# A nanobody against a polyketide cyclase/dehydrase

The target was a polyketide cyclase/dehydrase from Enterobacterales, possibly a single domain of it: MSVINNNPLVFSHSVNIPATAAVSVWKTWSNLAGWQQWDASLAGTEAAENGLSLGKRFMIIPKAGPDAIAVNVTALIENVHFTTTASSPMGLLCFGHTLTLSDNKQHAILQHSICALPATDGSVFPPPLLEKLQSDVTTSVNVLSRLVLQGEPVA

The starting binder was this nanobody: QVQLQESGGGLVQPGGSLRLSCAASGSISSLDGLGWYRQAPGKQREQVATIVRSGNTYYADSVKGRFTISRDNAKNTVYLQMNSLKPEDTAVYYCNAVKIINPVGVEHSWGQGTQVTVSS

The two are predicted to dock like this:
């Protein structure tokens, strides 16, 4: 039985940036210790040394709530895409991060995305959480694009 | 934890209307979501309608256009107006409150439930 029809929340938000900024975006994503600079929902990270690699496990530390959340890099195409995945009692959350060049290569499309797979047929992520996650994705894309376009050093 | 008390359930004919109320023991303006779930015999509890902190509303497909959720923050009360009721709407309706505790976790509070029966 496939759960595709009950399932995954698919949400994404994208902005266009100059193609010359794509390297700065990838460097900023790859600096796992600096994620609080673009993700306003985070106070920081832990076990985040040695950069981005497939299978990397590290902790994100939300501003709200006391507990760190374990995430795993479950997909990686260097300079193009990576996914971090978190497990919870309600199911699986996958956070996608994608850079693609436009056809004329003058712009890149910067996208963050969510895929959420509920743990059981009757268990779904409640609407308040889904709305919060969509807002956080939208904010992170917008903040990240502004950060790299301002020319600020990325820590 | 907020305490929730439902009222307004009952027996109604198909095509009829009912209005459910849920009184909360404290301020509802601090909650991330308020709403209604229902459970029919032999089925899993399902989301029916939710109103979130921003005022946005979310409905199960089976009730869209027939049910309306609203809230009154001054009275700490959430309402479900149920119109054009059908026999498949027969269930125990539970008031629900949600607090987001982290990006992957929530805390639920539940009322004791109120029976809605739609039958000729």
């Amino acid at each position: 039985m496939s759960v595709i029809n009950n399932n995954p929340l698919v949400f994404s938000h994208s902005v266009n940036i100059p193609a010359t900024a794509a390297v700065s975006v990838w460097k900023t994503w790859s600096n796992l210790a600096g994620w609080q600079q673009w993700d306003a929902s985070l106070a920081g990270t832990e076990a985040a040394e040695n950069g981005l690699s497939l299978g990397k496990r590290f902790m994100i530390i939300p501003k709200a709530g006391p507990d760190a959340i374990a995430v795993n890099v479950t997909a990686l195409i260097e300079n193009v895409h990576f996914t971090t995945t978190a497990s919870s009692p309600m199911g699986l959350l996958c956070f996608g991060h994608t850079l693609t060049l436009s056809d004329n290569k003058q712009h890149a499309i910067l996208q963050h995305s969510i895929c959420a797979l509920p743990a059981t047929d009757g268990s779904v992520f409640p609407p308040p959480l889904l709305e919060k996650l969509q807002s956080d994705v939208t904010t992170s894309v917008n903040v990240l694009s502004r950060l790299v376009l301002q020319g600020e050093p990325v820590a | 934890q907020v305490q929730l008390q439902e009222s307004g359930g009952g027996l109604v004919q198909p095509g009829g209307s009912l209005r459910l109320s849920c009184a909360a023991s404290g301020s509802i303006s601090s909650l991330d979501g308020l709403g209604w779930y229902r459970q029919a015999p032999g089925k899993q509890r399902e989301q029916v309608a939710t109103i979130v902190r921003s005022g946005n509303t979310y409905y199960a497909d089976s009730v869209k256009g027939r049910f309306t959720i609203s809230r009154d923050n001054a009275k700490n009360t959430v309402y479900l107006q149920m119109n054009s009721l059908k026999p498949e709407d027969t269930a125990v309706y539970y008031c629900n409150a949600v607090k987001i505790i982290n990006p992957v976790g929530v805390e639920h509070s539940w009322g004791q439930g109120t029976q809605v029966t739609v039958s000729s």

The site had two parts. The binder's CDR2 loop met a target helix, packing against Pro127 and Pro128 and hydrogen-bonding to Glu131. Its CDR3 loop ran from target Pro126 and that helix to a mostly nonpolar patch around Pro62, Ile69 and Leu93. Numbering is sequential along each chain, not by an antibody scheme.

All structures and binding effects here were computed, not observed. Each mutant was built on, and compared with, the best design so far, called the reference.

## T50I+V52E

In CDR2, Thr50 packed against target Pro127 and Pro128, and Val52 against Pro128. The predicted call on T50I+V52E was much worse. No reliable binding pose emerged. Glu52 may have been repelled by target Glu131, though Ile50 could also have contributed.

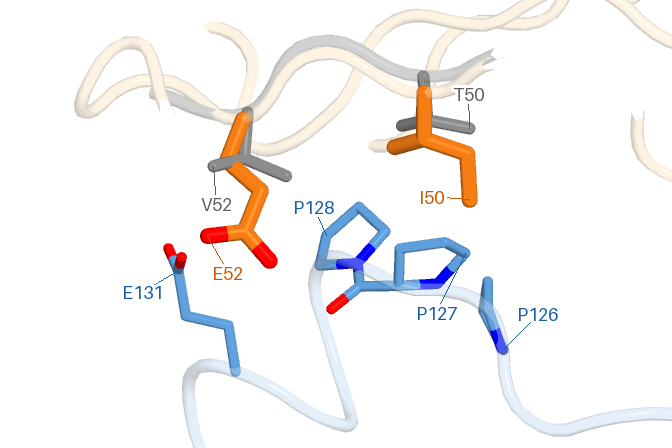
T50I+V52E overlaid on the reference pose near target Pro127, Pro128 and Glu131, with old side chains gray, new ones orange and target residues blue. These views use one predicted model apiece and draw its polar contacts as dashes; some don't hold up in repeat predictions, and the text doesn't count them.

## V52T+P103R

Val52 rested on target Pro128, while Pro103, in CDR3, touched target Pro62 and Ile69. If tested, V52T+P103R was expected to come out ahead of the reference.

Thr52, shaped like valine but carrying a hydroxyl, kept its packing and added a hydrogen bond to target Glu131. Arg103 formed a salt bridge with target Asp39 and lay against Ile60 and Phe95. Arginine plausibly suited a spot where a nonpolar surface led to an acid, but either replacement could explain the gain. This mutant became the reference.

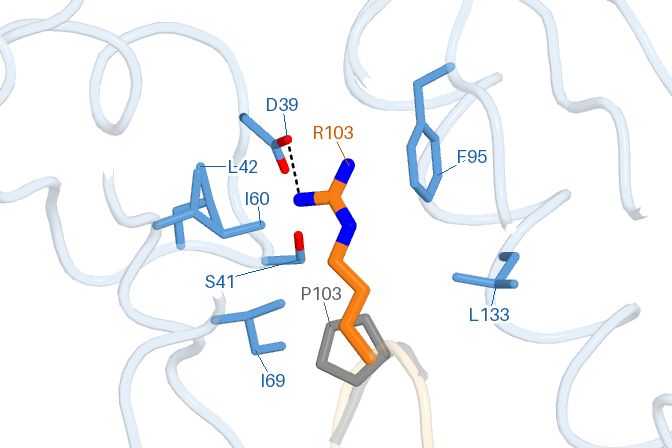
P103R with target Asp39, Ile60 and Phe95.

## D32N+G33A

Asp32 and Gly33, in CDR1, only grazed target Pro128. For D32N+G33A, predicted affinity declined sharply. The binder could not be placed with confidence, and such faint original contacts did not explain why.

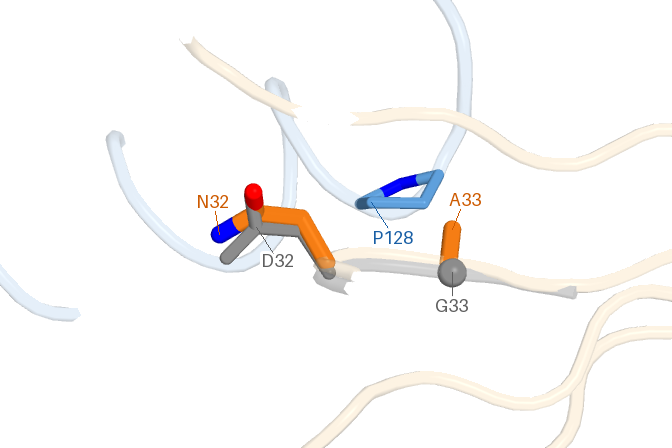
D32N+G33A overlaid on the reference pose beside target Pro128.

## T50W+N56Y

Thr50 sat against target Pro127 and Pro128, and Asn56 hydrogen-bonded to target Glu131. The mutant's modelled affinity seemed lower than the reference's.

Trp50 extended its packing to target Pro126, but Tyr56 scarcely reached Glu131, and the binder's Tyr58 also lost its hydrogen bond to that glutamate. The extra packing apparently did not repay the lost bonds.

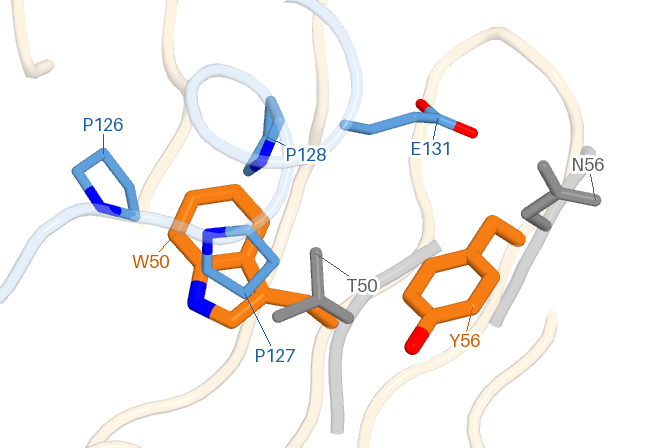
T50W+N56Y with target Pro126, Pro127, Pro128 and Glu131.

## G33R+T52S

Gly33 brushed target Pro128, while Thr52 packed on it and bonded to target Glu131. G33R+T52S was classified by prediction as strongly affinity-reducing. It had no dependable pose. Arginine may have crowded the helix, while serine lacked threonine's methyl group for packing.

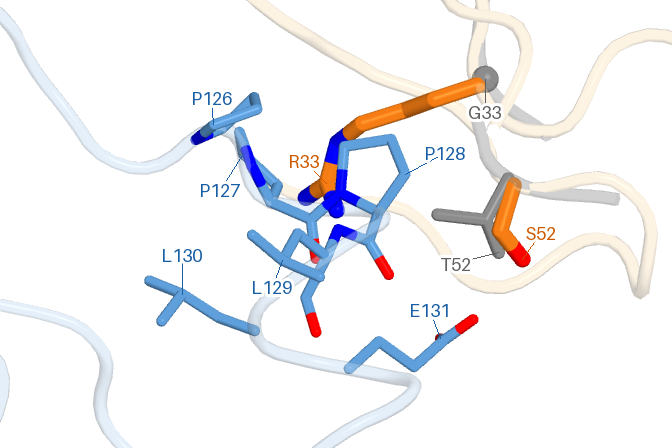
G33R+T52S overlaid on the reference pose along target Pro126 to Glu131.

## G33A+R103Y

Gly33 lay at the edge of target Pro128, and Arg103 paired with target Asp39 while packing on Ile60 and Phe95. Once G33A+R103Y was introduced, the computed interaction weakened.

The pose shifted. Ala33 packed on target Pro128, and Tyr103 hydrogen-bonded to target Ser41 and Asp136 amid broad packing that included Leu93, Phe95 and Leu133. But the salt bridge went, along with the bond from binder Ser54 to target Glu131, and those losses probably outweighed the new contacts.

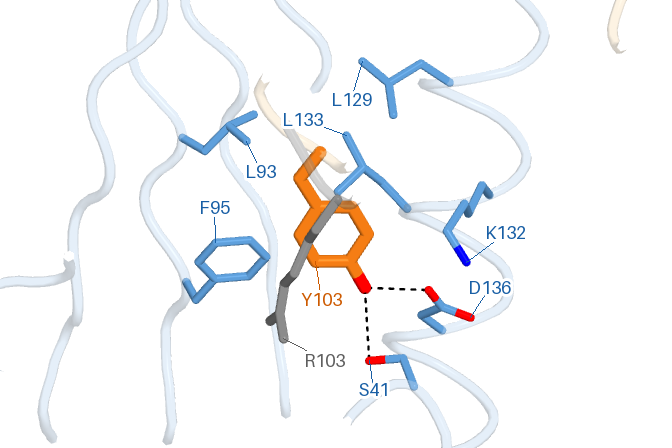
R103Y with target Ser41, Leu93, Phe95, Leu133 and Asp136.

## D32L+V106Y

Asp32 skimmed target Pro128, and Val106, in CDR3, nestled against target Pro126 and Leu129. The computed call on D32L+V106Y was far worse. No convincing complex formed. Tyrosine may have overfilled the valine's space, or leucine may have disturbed CDR1.

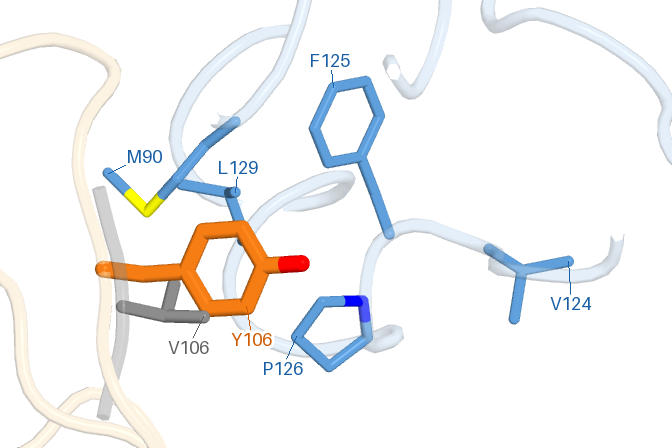
V106Y with target Met90, Pro126 and Leu129.

## I100L+R103S

Ile100 touched target Pro128, Leu129 and Lys132, and Arg103 held the salt bridge to target Asp39. In a test, I100L+R103S was predicted to fall far behind the reference.

The pose moved, although Leu100 kept the same partners. Ser103 touched only target Pro62, presumably being too short to replace arginine's packing and lacking its charge.

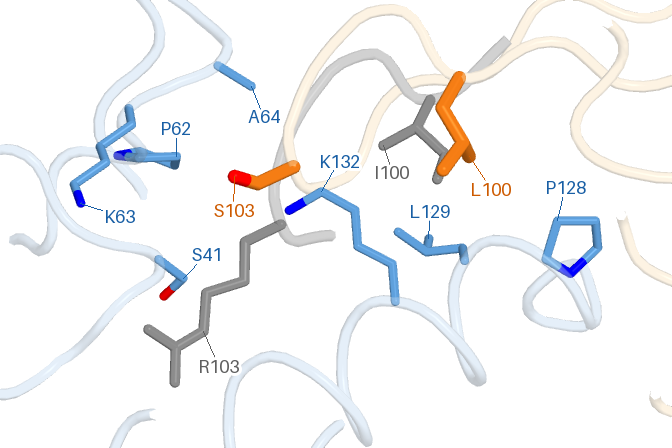
I100L+R103S with target Pro62, Pro128, Leu129 and Lys132.

## I100L+R103V

Again Ile100 started against the target helix, and Arg103 against target Asp39, Ile60 and Phe95. For I100L+R103V, modelled affinity declined.

Leu100 again kept its contacts, Val103 packed on target Pro62 and Ile69, and binder Val106 gained target Met90. This mutant differed from the previous one only at position 103, so valine accounted for the milder loss, probably through better nonpolar packing. Neither side chain supplied a salt bridge.

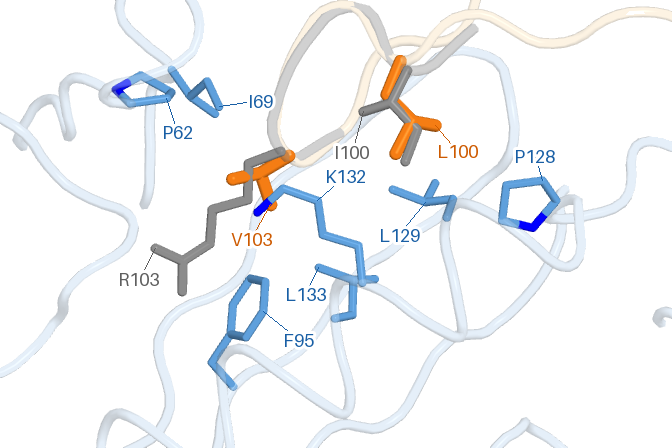
I100L+R103V with target Pro62, Ile69, Pro128, Leu129 and Lys132.

## I100G+N102R

Ile100 covered target Pro128, Leu129 and Lys132, while Asn102 lightly touched target Ala64, Ile69 and Leu129. The mutant's predicted affinity appeared far below the reference's. Its pose was unresolved. Glycine removed a packing side chain and may have loosened CDR3, though the added arginine could share the blame.

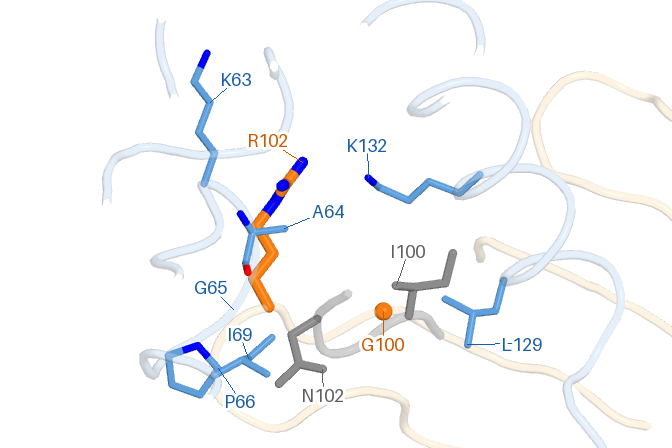
I100G+N102R overlaid on the reference pose near target Ala64, Ile69, Leu129 and Lys132.

## G33M+V104I

Gly33 was just within reach of target Pro128, and Val104 sat among target Ile69, Ser88 and Leu93. The calculations classed G33M+V104I as strongly affinity-reducing. No trustworthy pose was found. Both replacements added bulk, so crowding at either position was plausible.

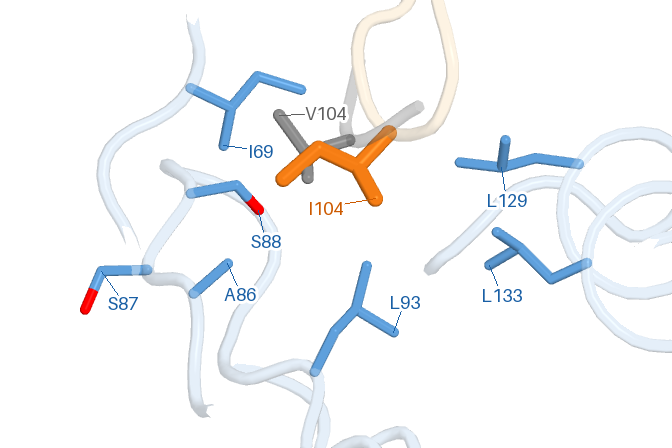
V104I with target Ile69, Ser88 and Leu93.

## D32F+G33L

Asp32 and Gly33 made only glancing contact with target Pro128. With D32F+G33L in place, the predicted interaction weakened greatly. The binder found no settled position. Two large hydrophobic side chains may have reshaped CDR1 or obstructed the helix.

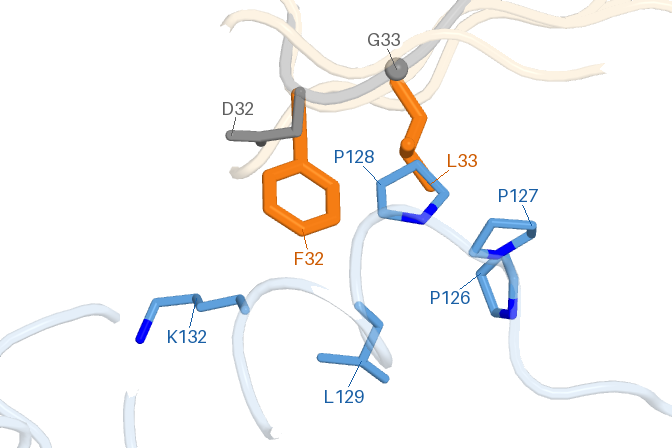
D32F+G33L overlaid on the reference pose near target Pro126 to Leu129 and Lys132.

## S54L+V106K

Ser54 hydrogen-bonded to target Glu131, and Val106 lay against target Pro126 and Leu129. The modelled call on S54L+V106K was much worse. The pose was uncertain. Leucine could not make serine's bond, and lysine brought charge to a nonpolar contact, so either could have been responsible.

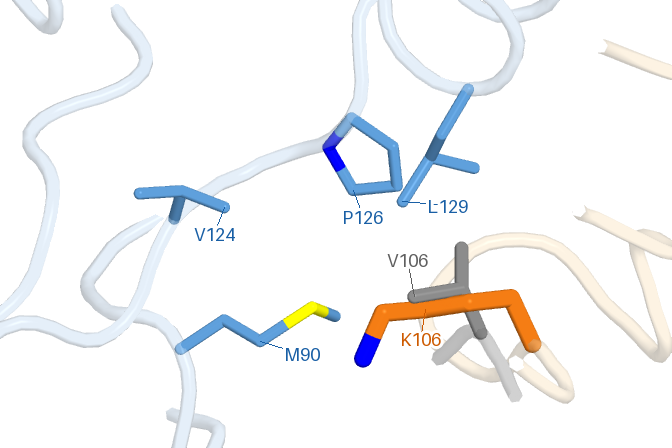
V106K with target Met90, Pro126 and Leu129.

## G33E+R103H

Gly33 bordered target Pro128, and Arg103 reached past target Ile60 and Phe95 to Asp39. If tested, G33E+R103H was expected to trail the reference badly. No credible pose resulted. Histidine, shorter and mostly uncharged, was unlikely to keep the salt bridge, and glutamate may have fitted poorly beside the proline.

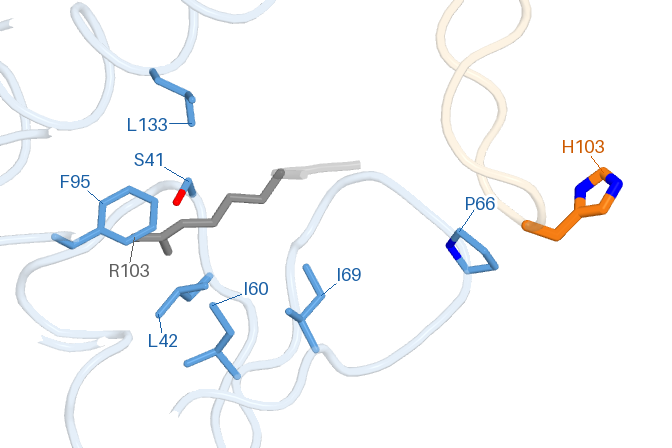
R103H overlaid on the reference pose near target Ser41, Ile60, Ile69 and Phe95.

## N56S+V98F

Asn56 bonded to target Glu131, and Val98, in CDR3, packed on target Pro128. For N56S+V98F, computed affinity dropped steeply.

Phe98 touched both target Pro126 and Pro128, and some packing appeared elsewhere. However, Ser56 made no lasting contact, and binder Thr52 also let go of target Glu131. As with T50W+N56Y, more proline packing seemed a poor trade for bonds to that glutamate.

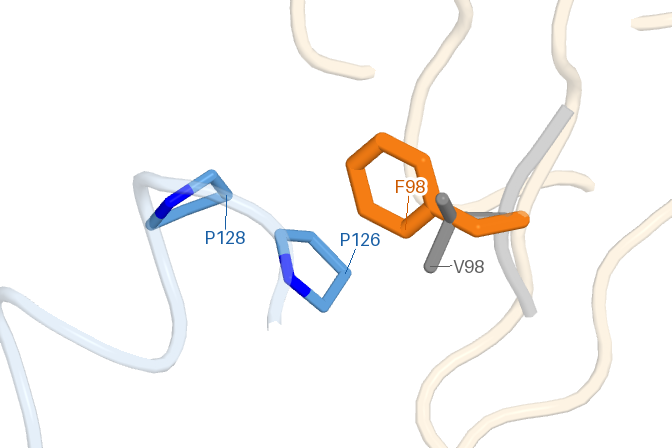
V98F with target Pro126 and Pro128, the reference binder overlaid on the mutant's pose.

## L31F+G105R

Leu31, in CDR1, had no persistent target contact, and Gly105, in CDR3, only brushed target Met90 and Leu129. The mutant's predicted affinity appeared much higher than the reference's.

Arg105 formed a salt bridge with target Asp67, while Phe31 stayed off the target. Binder Arg103 gained packing on target Ile69, and Val104 lost target Leu93. The new charge pair was the likeliest explanation, although an indirect effect of Phe31 could not be excluded. This mutant became the reference.

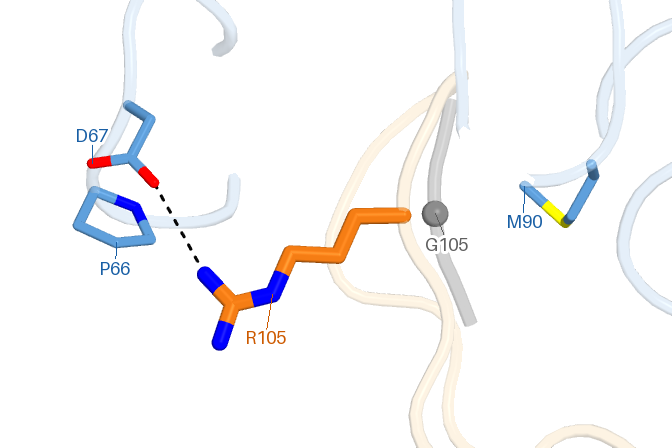
G105R with target Pro66, Asp67 and Met90.

## What the predictions favored

The best design carried L31F+V52T+P103R+G105R. It had a confidently modelled interface and was predicted to bind far better than the starting nanobody.

Its sequence was: QVQLQESGGGLVQPGGSLRLSCAASGSISSFDGLGWYRQAPGKQREQVATITRSGNTYYADSVKGRFTISRDNAKNTVYLQMNSLKPEDTAVYYCNAVKIINRVRVEHSWGQGTQVTVSS

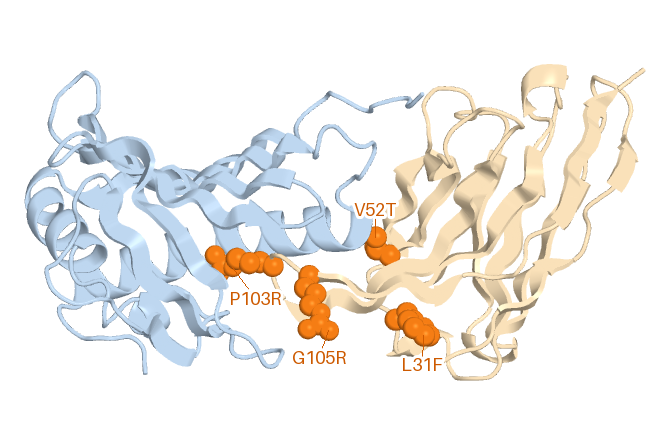
The final complex, with the target pale blue, the binder pale orange and side chains that differ from the start as orange spheres.

The predictions favored a binder that answered three acids on the target. Glu131 took hydrogen bonds from binder Thr52, Ser54, Asn56 and Tyr58, while Asp39 and Asp67 paired with the long, positive side chains of binder Arg103 and Arg105. Around these, compact side chains supplied packing: binder Thr50, Val98, Ile100 and Val106 along target Pro126 to Leu129, and binder Val104 against target Ile69 and Ser88.

They disfavored trading Glu131 bonds for aromatic bulk, giving up Arg103, or placing large or charged residues at binder position 106. Every mutant that altered binder Asp32 or Gly33 also fared worse, despite their faint contacts. Because the replacements came in pairs, these preferences remained inferences, but they pointed to keeping CDR2's polar grip, leaving those CDR1 residues alone and reaching the target's aspartates from CDR3.